Q: What is the starting design, and how does it sit?

A: It is a nanobody against a Bacteroidota protein containing a secretion system C-terminal sorting domain. All structures and binding effects here are computed, not measured.

Target: MKKFLLSLLGIAMLFQFATAEKPAASSKRVIDIYEQEKVLFSTSDSYSGSITKVEVYTLSWSLLLTQEYSGVYSCSTDVSTLGSGNYIVKVTTTKTSYAERFNL

Starting nanobody, numbered sequentially: QVQLQESGGGLVQAGGSLRLSCAGSGRLSGVNILAWFRQAPGKEREFVSSIQISNGATVYRDSVKGRFTIARDNAANAVYLQMNSLKPEDTAVYYCAAVILRTRKIYWGQGTQVTVSS

Predicted starting complex, target first:
Amino acid sequence: MKKFLLSLLGIAMLFQFATAEKPAASSKRVIDIYEQEKVLFSTSDSYSGSITKVEVYTLSWSLLLTQEYSGVYSCSTDVSTLGSGNYIVKVTTTKTSYAERFNL
Amino acid sequence: QVQLQESGGGLVQAGGSLRLSCAGSGRLSGVNILAWFRQAPGKEREFVSSIQISNGATVYRDSVKGRFTIARDNAANAVYLQMNSLKPEDTAVYYCAAVILRTRKIYWGQGTQVTVSS
Repeated sequence: MKKFLLSLLGIAMLFQFATAEKPAASSKRVIDIYEQEKVLFSTSDSYSGSITKVEVYTLSWSLLLTQEYSGVYSCSTDVSTLGSGNYIVKVTTTKTSYAERFNL
Repeated sequence: QVQLQESGGGLVQAGGSLRLSCAGSGRLSGVNILAWFRQAPGKEREFVSSIQISNGATVYRDSVKGRFTIARDNAANAVYLQMNSLKPEDTAVYYCAAVILRTRKIYWGQGTQVTVSS
């Protein structure tokens, strides 16, 4: 729904979305994401909620890959189909979402 | 330290099955994820499957979904990879891995060769 609404609202919402996805991770939320061996390892905690989805985007917020989870506090996401480059990973939980850049 | 030993590799005809085993020993506390990776000649090591220890949740590389099953035997401190409907493209050295998320450390086994003939 959020991506659909941003698409309907045009390019300005895309720019806002690309810069705004970071703030929710700044305080007590402990969502950790790192890449190793072309796998994204994601963790959360009860304060930040259980993970329901991991998505990977281009830096322009075009969706490249999505993986759903049934409310887990850690997970693995295979990103081996993506080439070398910079990407955005977005983790959605039952309570929030958090996004950051990563490099392959 | 964590020590991992794979077994069960070998030569098999396309369409056949193999079951890989990985036995763990040493300091297994703190391991969050047990995984299988593979590396074919001339290719980079790639993820195959993982199982999360706390809840049994599994993840599979798309190309093996429906053919491979990862399972854990709590009593034996072991993880298995049942590989069915094998294809020549599955030929690789298969590595067991133990992942500790807190330290971002991966411990690797020595690998076991799987060869699928056409």

The nanobody lies mostly against strands. Its I33, V99 and L101 gather around target F41, while framework F37 and F47 cover target V39. Binder E44, R45, R61 and R104 form salt bridges with target K38, E37, D78 and D32, respectively.

Q: What do Q52R, V59Y, V99W and R104K do? On the target, Q52 hydrogen-bonds to S74, V59 grazes Y69 and S76, V99 meets F41, and R104 pairs with D32 beside Y34.

A: Predicted affinity falls sharply, and no reliable pose emerges. The larger side chains may crowd the interface, but no single mutation can be blamed.

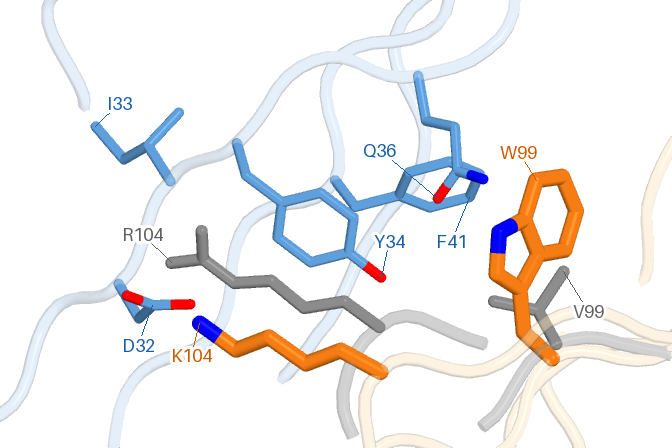
R104K and V99W on the earlier pose near target D32, Y34 and F41, with old side chains gray, new ones orange and target residues blue. Throughout, dashed lines are the polar contacts of just the one model drawn; the text follows the consensus of the predictions, so the two can differ.

Q: And N55I with I106K? N55 in CDR2 brushes target V72, and I106 in CDR3 rests on target Q36.

A: This variant is expected to be a much weaker binder, with its placement uncertain. Lysine may suit a packing position poorly.

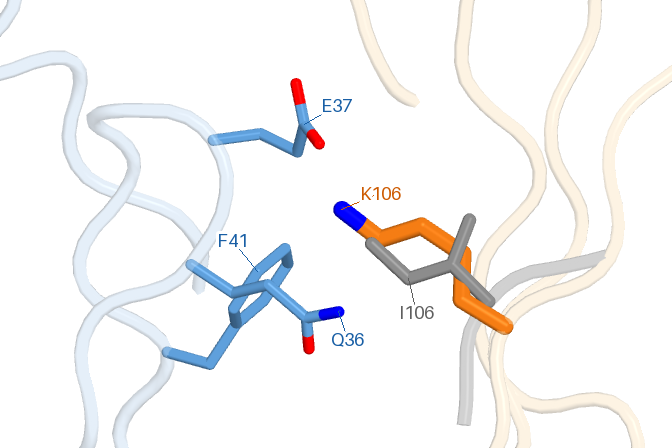
I106K on the earlier pose, near target Q36, E37 and F41.

Q: What about N55Y, V59I, V99L and I100V? V99 touches target F41; the others only skim V72, Y69, S76 and Y34.

A: Predicted affinity drops steeply. Without a dependable pose, contacts cannot explain why.

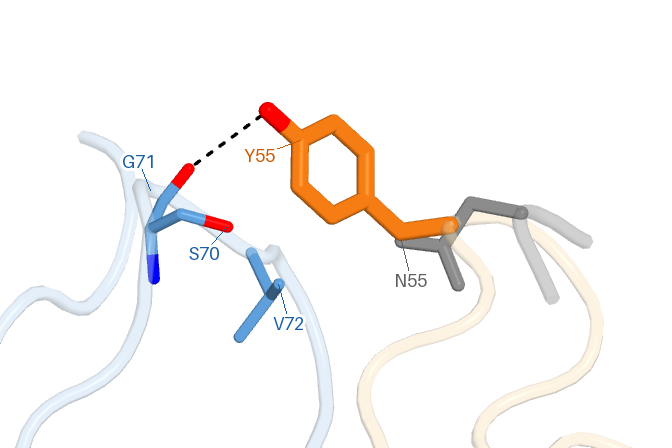
N55Y near target S70, G71 and V72.

Q: How do Q52N and R104L fare, replacing the partners of target S74 and D32?

A: A far weaker binder is expected, and the pose is unresolved. Leucine cannot form a salt bridge, and the shorter asparagine may not reach S74.

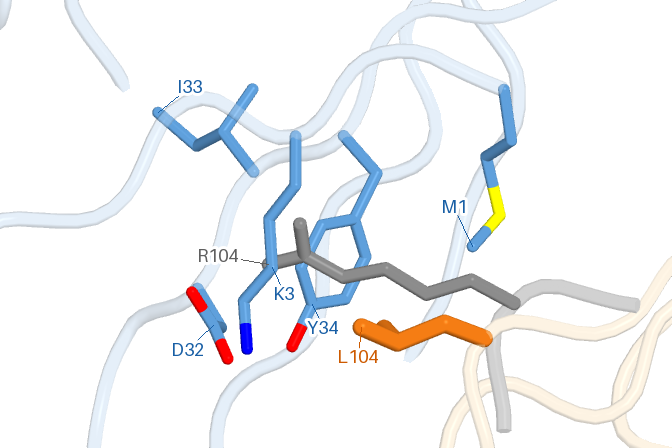
R104L near target D32, I33 and Y34.

Q: Take S50T, V99F, R104A and I106L. S50 in CDR2 grazes target S76; the others contact F41, D32, Y34 and Q36.

A: Predicted affinity falls a long way, with no trustworthy placement. Alanine gives up arginine's charge and reach, which may contribute.

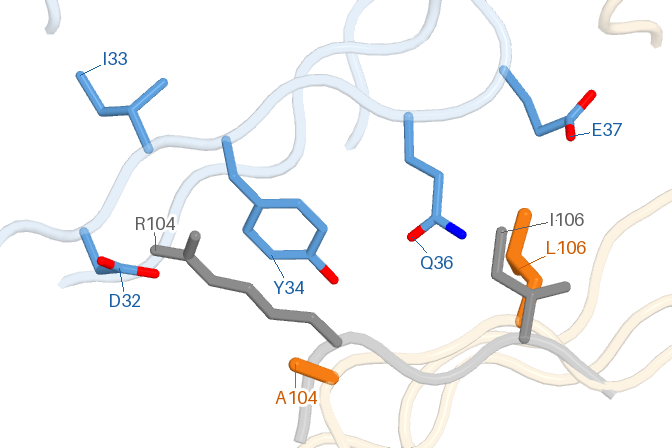
R104A and I106L on the earlier pose, near target D32, Y34 and Q36.

Q: What of V59I with L101A? V59 skims target Y69 and S76, while L101 in CDR3 lies against Y34, F41 and T43.

A: It is expected to be a much weaker binder. The pose shifts and I59 settles against target Q67 and Y69, but A101 hardly reaches Y34 and T43 and loses F41. That aromatic patch probably needs a longer hydrophobic side chain.

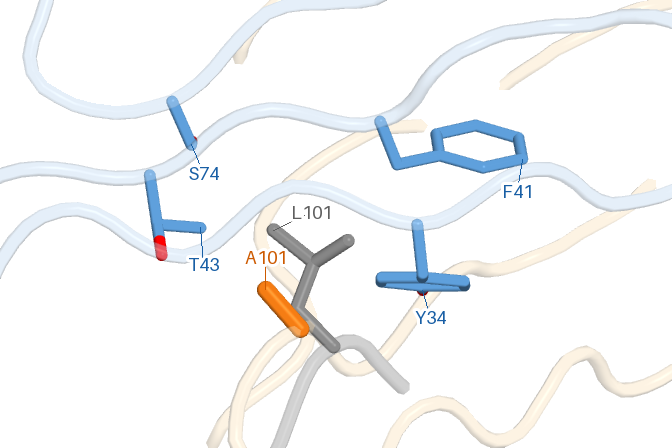
L101A near target Y34, F41 and T43.

Q: And N55S with A57S, both in CDR2? N55 brushes target V72, and A57 has no steady contact.

A: Predicted affinity rises, so this becomes the running best and both serines carry forward. The pose shifts, yet each only grazes V72, leaving the gain unexplained by contacts.

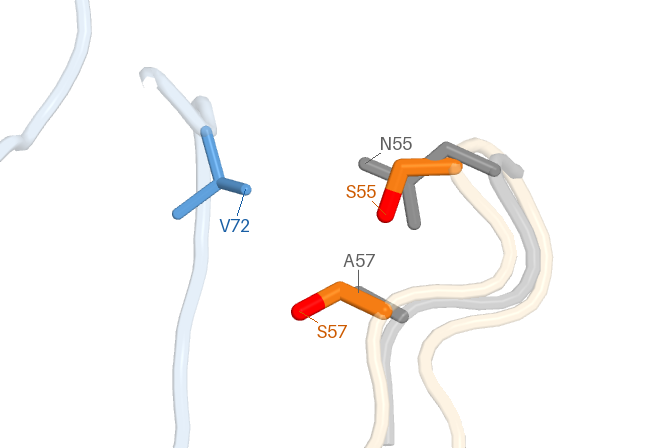
N55S and A57S near target V72.

Q: On that background, what do I33V, S50N, L101M and I106R do? Binder I33, in CDR1, and L101 share target F41; S50 skims S76, and I106 meets Q36.

A: A much weaker binder is predicted, with no reliable pose. Position 106 again receives a positive charge, though any of these mutations could be responsible.

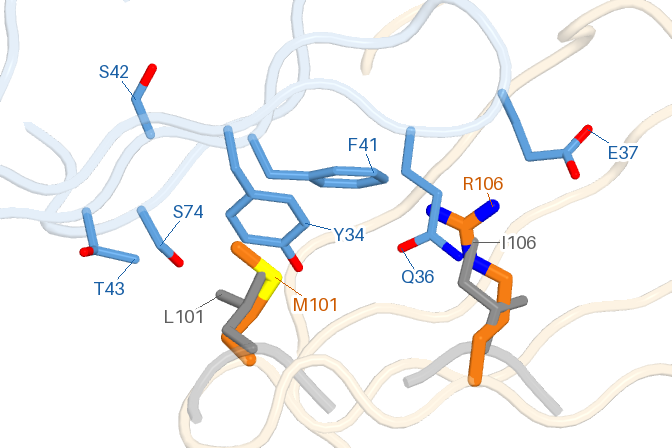
L101M and I106R on the earlier pose, near target Y34, Q36 and F41.

Q: What about K105R and I106V in CDR3? K105 has no steady contact, and I106 rests on target Q36.

A: Predicted affinity falls sharply. The pose moves, but V106 still meets Q36 and R105 stays free, so these contacts offer no clear reason.

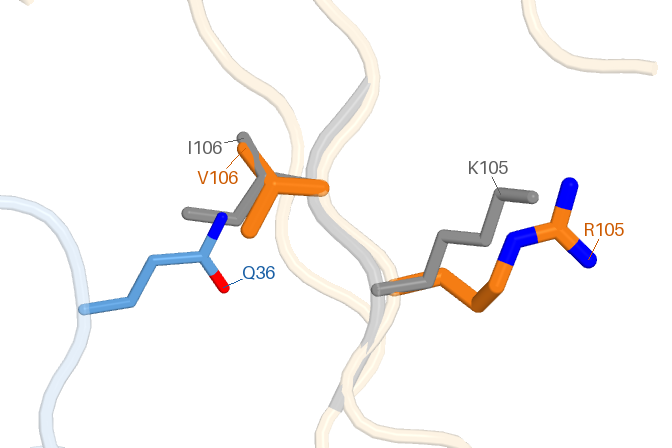
I106V and K105R near target Q36, with the old binder laid onto the new pose.

Q: Consider V59I, I100L, L101S and I106D. V59 and I100 touch lightly, while L101 and I106 cover target Y34, F41, T43 and Q36.

A: The variant is expected to be far weaker, and its placement is unclear. Serine and aspartate remove hydrophobic surface, and D106 might repel target E37.

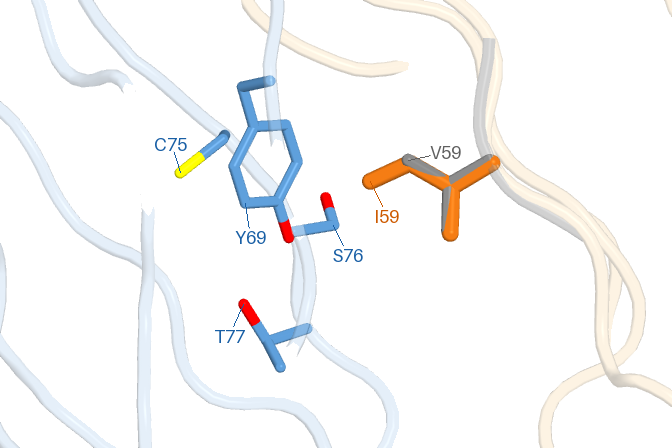
V59I on the earlier pose, near target Y69 and S76.

Q: How about I100V with L101F? I100 grazes target Y34, and L101 spans Y34, F41 and T43.

A: Predicted affinity falls. In a shifted pose, V100 still grazes Y34, while F101 keeps leucine's partners and adds target S74. A rigid ring may fit less comfortably, although I100V could also matter.

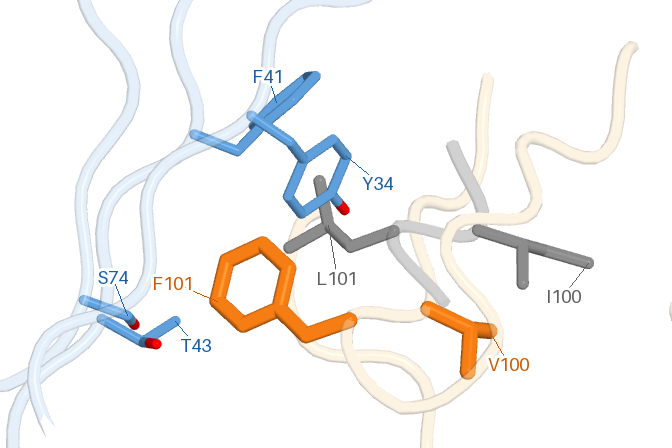
L101F and I100V near target Y34, F41, T43 and S74.

Q: And I33K with V99L, where both original residues lean on target F41?

A: A much weaker binder is expected, with no settled pose. Burying lysine's charge in this hydrophobic cluster would plausibly be costly.

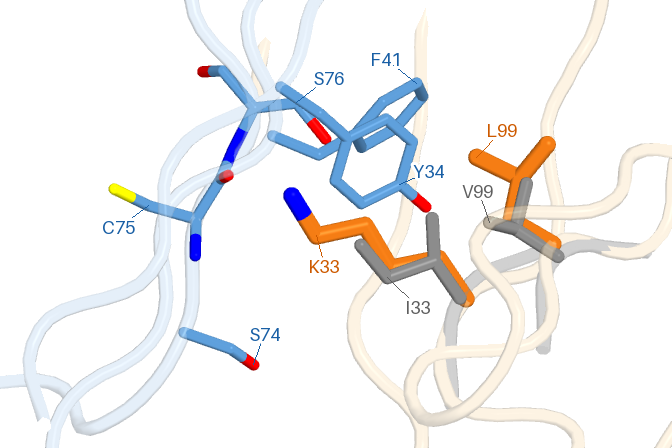
I33K and V99L on the earlier pose, near target F41 and C75.

Q: What happens with I33G, S50D, V59R and I106F? The isoleucines contact target F41 and Q36; S50 and V59 both skim S76.

A: Predicted affinity plunges, and the pose is uncertain. Glycine may leave a cavity, and the new charges may lack partners.

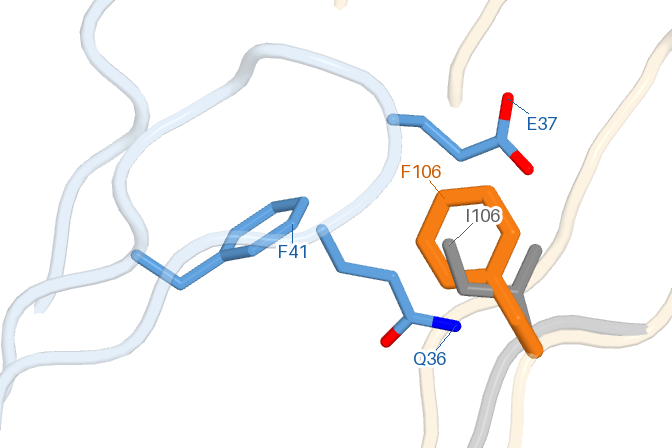
I106F on the earlier pose, near target Q36, E37 and F41.

Q: What about I53P and L101M? I53 in CDR2 has no steady contact, and L101 covers target Y34, F41 and T43.

A: This is expected to be a stronger binder and becomes the running best, keeping both mutations. M101 retains those partners and adds target S74. As the pose shifts, binder I33 moves from F41 to C75, and N32 replaces Q52 in hydrogen-bonding to S74. Flexible methionine may fit the patch well, or P53, still without contacts, may stiffen its loop.

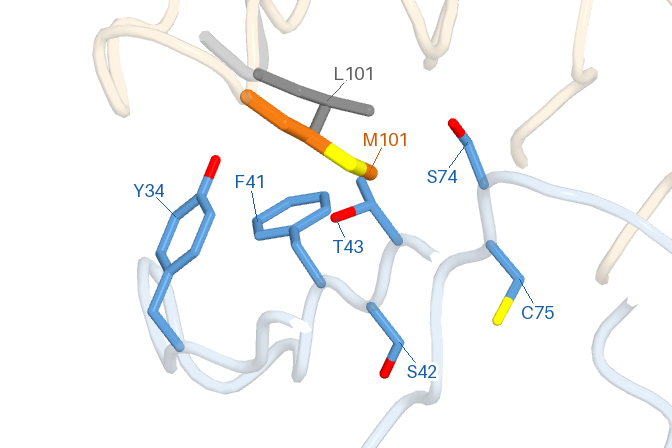
L101M near target Y34, F41, T43 and S74.

Q: From there, what do I100V and R104S do? I100 brushes target Y34, and R104 pairs with D32 while lying on Y34.

A: Predicted affinity drops steeply. V100 loses its contact. S104 still touches Y34 and adds a backbone hydrogen bond, but the salt bridge is gone, as is binder N32's bond to S74. Losing the charge pair is a likely cause.

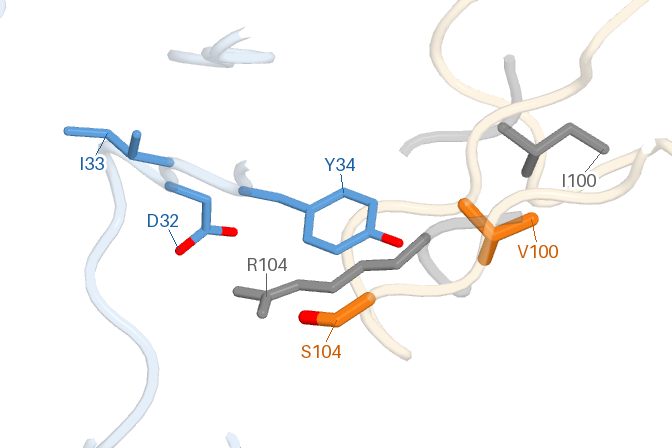
R104S and I100V near target D32, I33 and Y34.

Q: And S55F with S57Y? Both serines graze target V72, and S57 also skims Y69.

A: A weaker binder is expected. Y57 lies against Y69 and V72, and F55 brushes Y73, but binder N32 loses its bond to S74 and M101 its contact there. Bulk at this edge may disturb the neighboring fit.

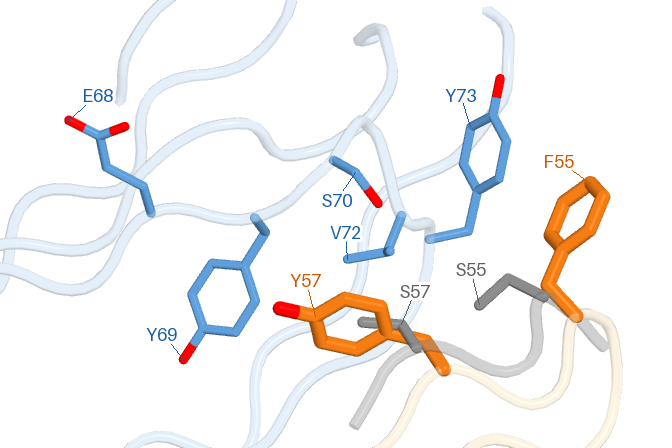
S57Y and S55F near target Y69, V72 and Y73.

Q: What of L28M, Q52E, K105R and I106V? L28 in CDR1 and K105 have no steady contacts. Q52 now rests on target V72 and S74, and I106 on Q36 and F41.

A: Predicted affinity rises, making this the running best. E52 hydrogen-bonds to the backbone of target Y73 and S74, plausibly because its carboxylate accepts bonds from backbone NH groups. V106 keeps Q36, M28 and R105 stay free, and M101 trades S74 for D32. K105R and I106V lowered predicted affinity earlier, so their companions or the changed background probably matter.

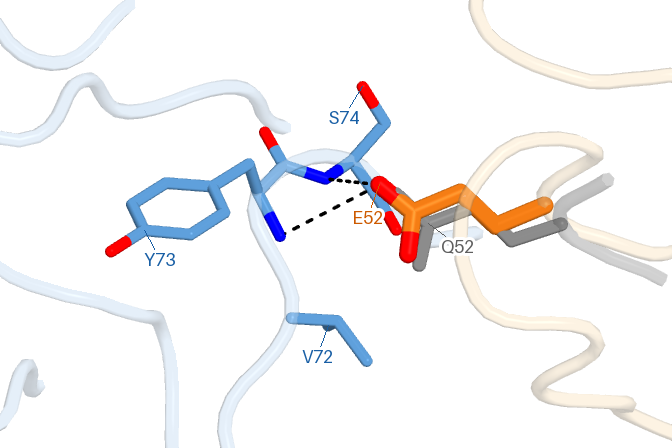
Q52E near target V72, Y73 and S74.

Q: Which design is best overall?

A: That variant, which is expected to be a much stronger binder than the start and has a confidently modelled interface. It carries L28M, Q52E, I53P, N55S, A57S, L101M, K105R and I106V.

Final nanobody: QVQLQESGGGLVQAGGSLRLSCAGSGRMSGVNILAWFRQAPGKEREFVSSIEPSSGSTVYRDSVKGRFTIARDNAANAVYLQMNSLKPEDTAVYYCAAVIMRTRRVYWGQGTQVTVSS

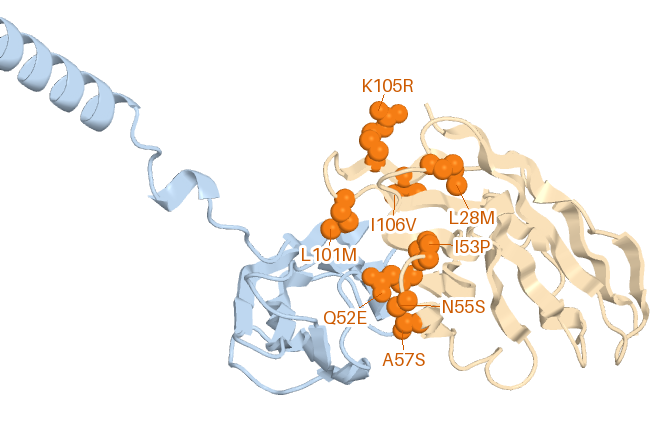
The final complex, with the target pale blue, the binder pale orange and side chains that differ from the start as orange spheres.

Q: What does this target want from a binder?

A: The predictions favor hydrophobic cover for target Y34, F41 and T43, with flexible methionine at binder 101 and compact valine at 99. Binder I33 against C75, V106 against Q36, and F37 and F47 over V39 extend that cover.

They also favor arginines at binder 45, 61 and 104, facing target E37, D78 and D32. Along target Y73 to S76, they favor hydrogen-bonding partners: binder N32, S50 and E52.

They disfavor replacing R104, shrinking 101, putting charges at 33 or 106, and placing large rings at 55 and 57. Because mutations always came in groups, these preferences are inferences about individual positions.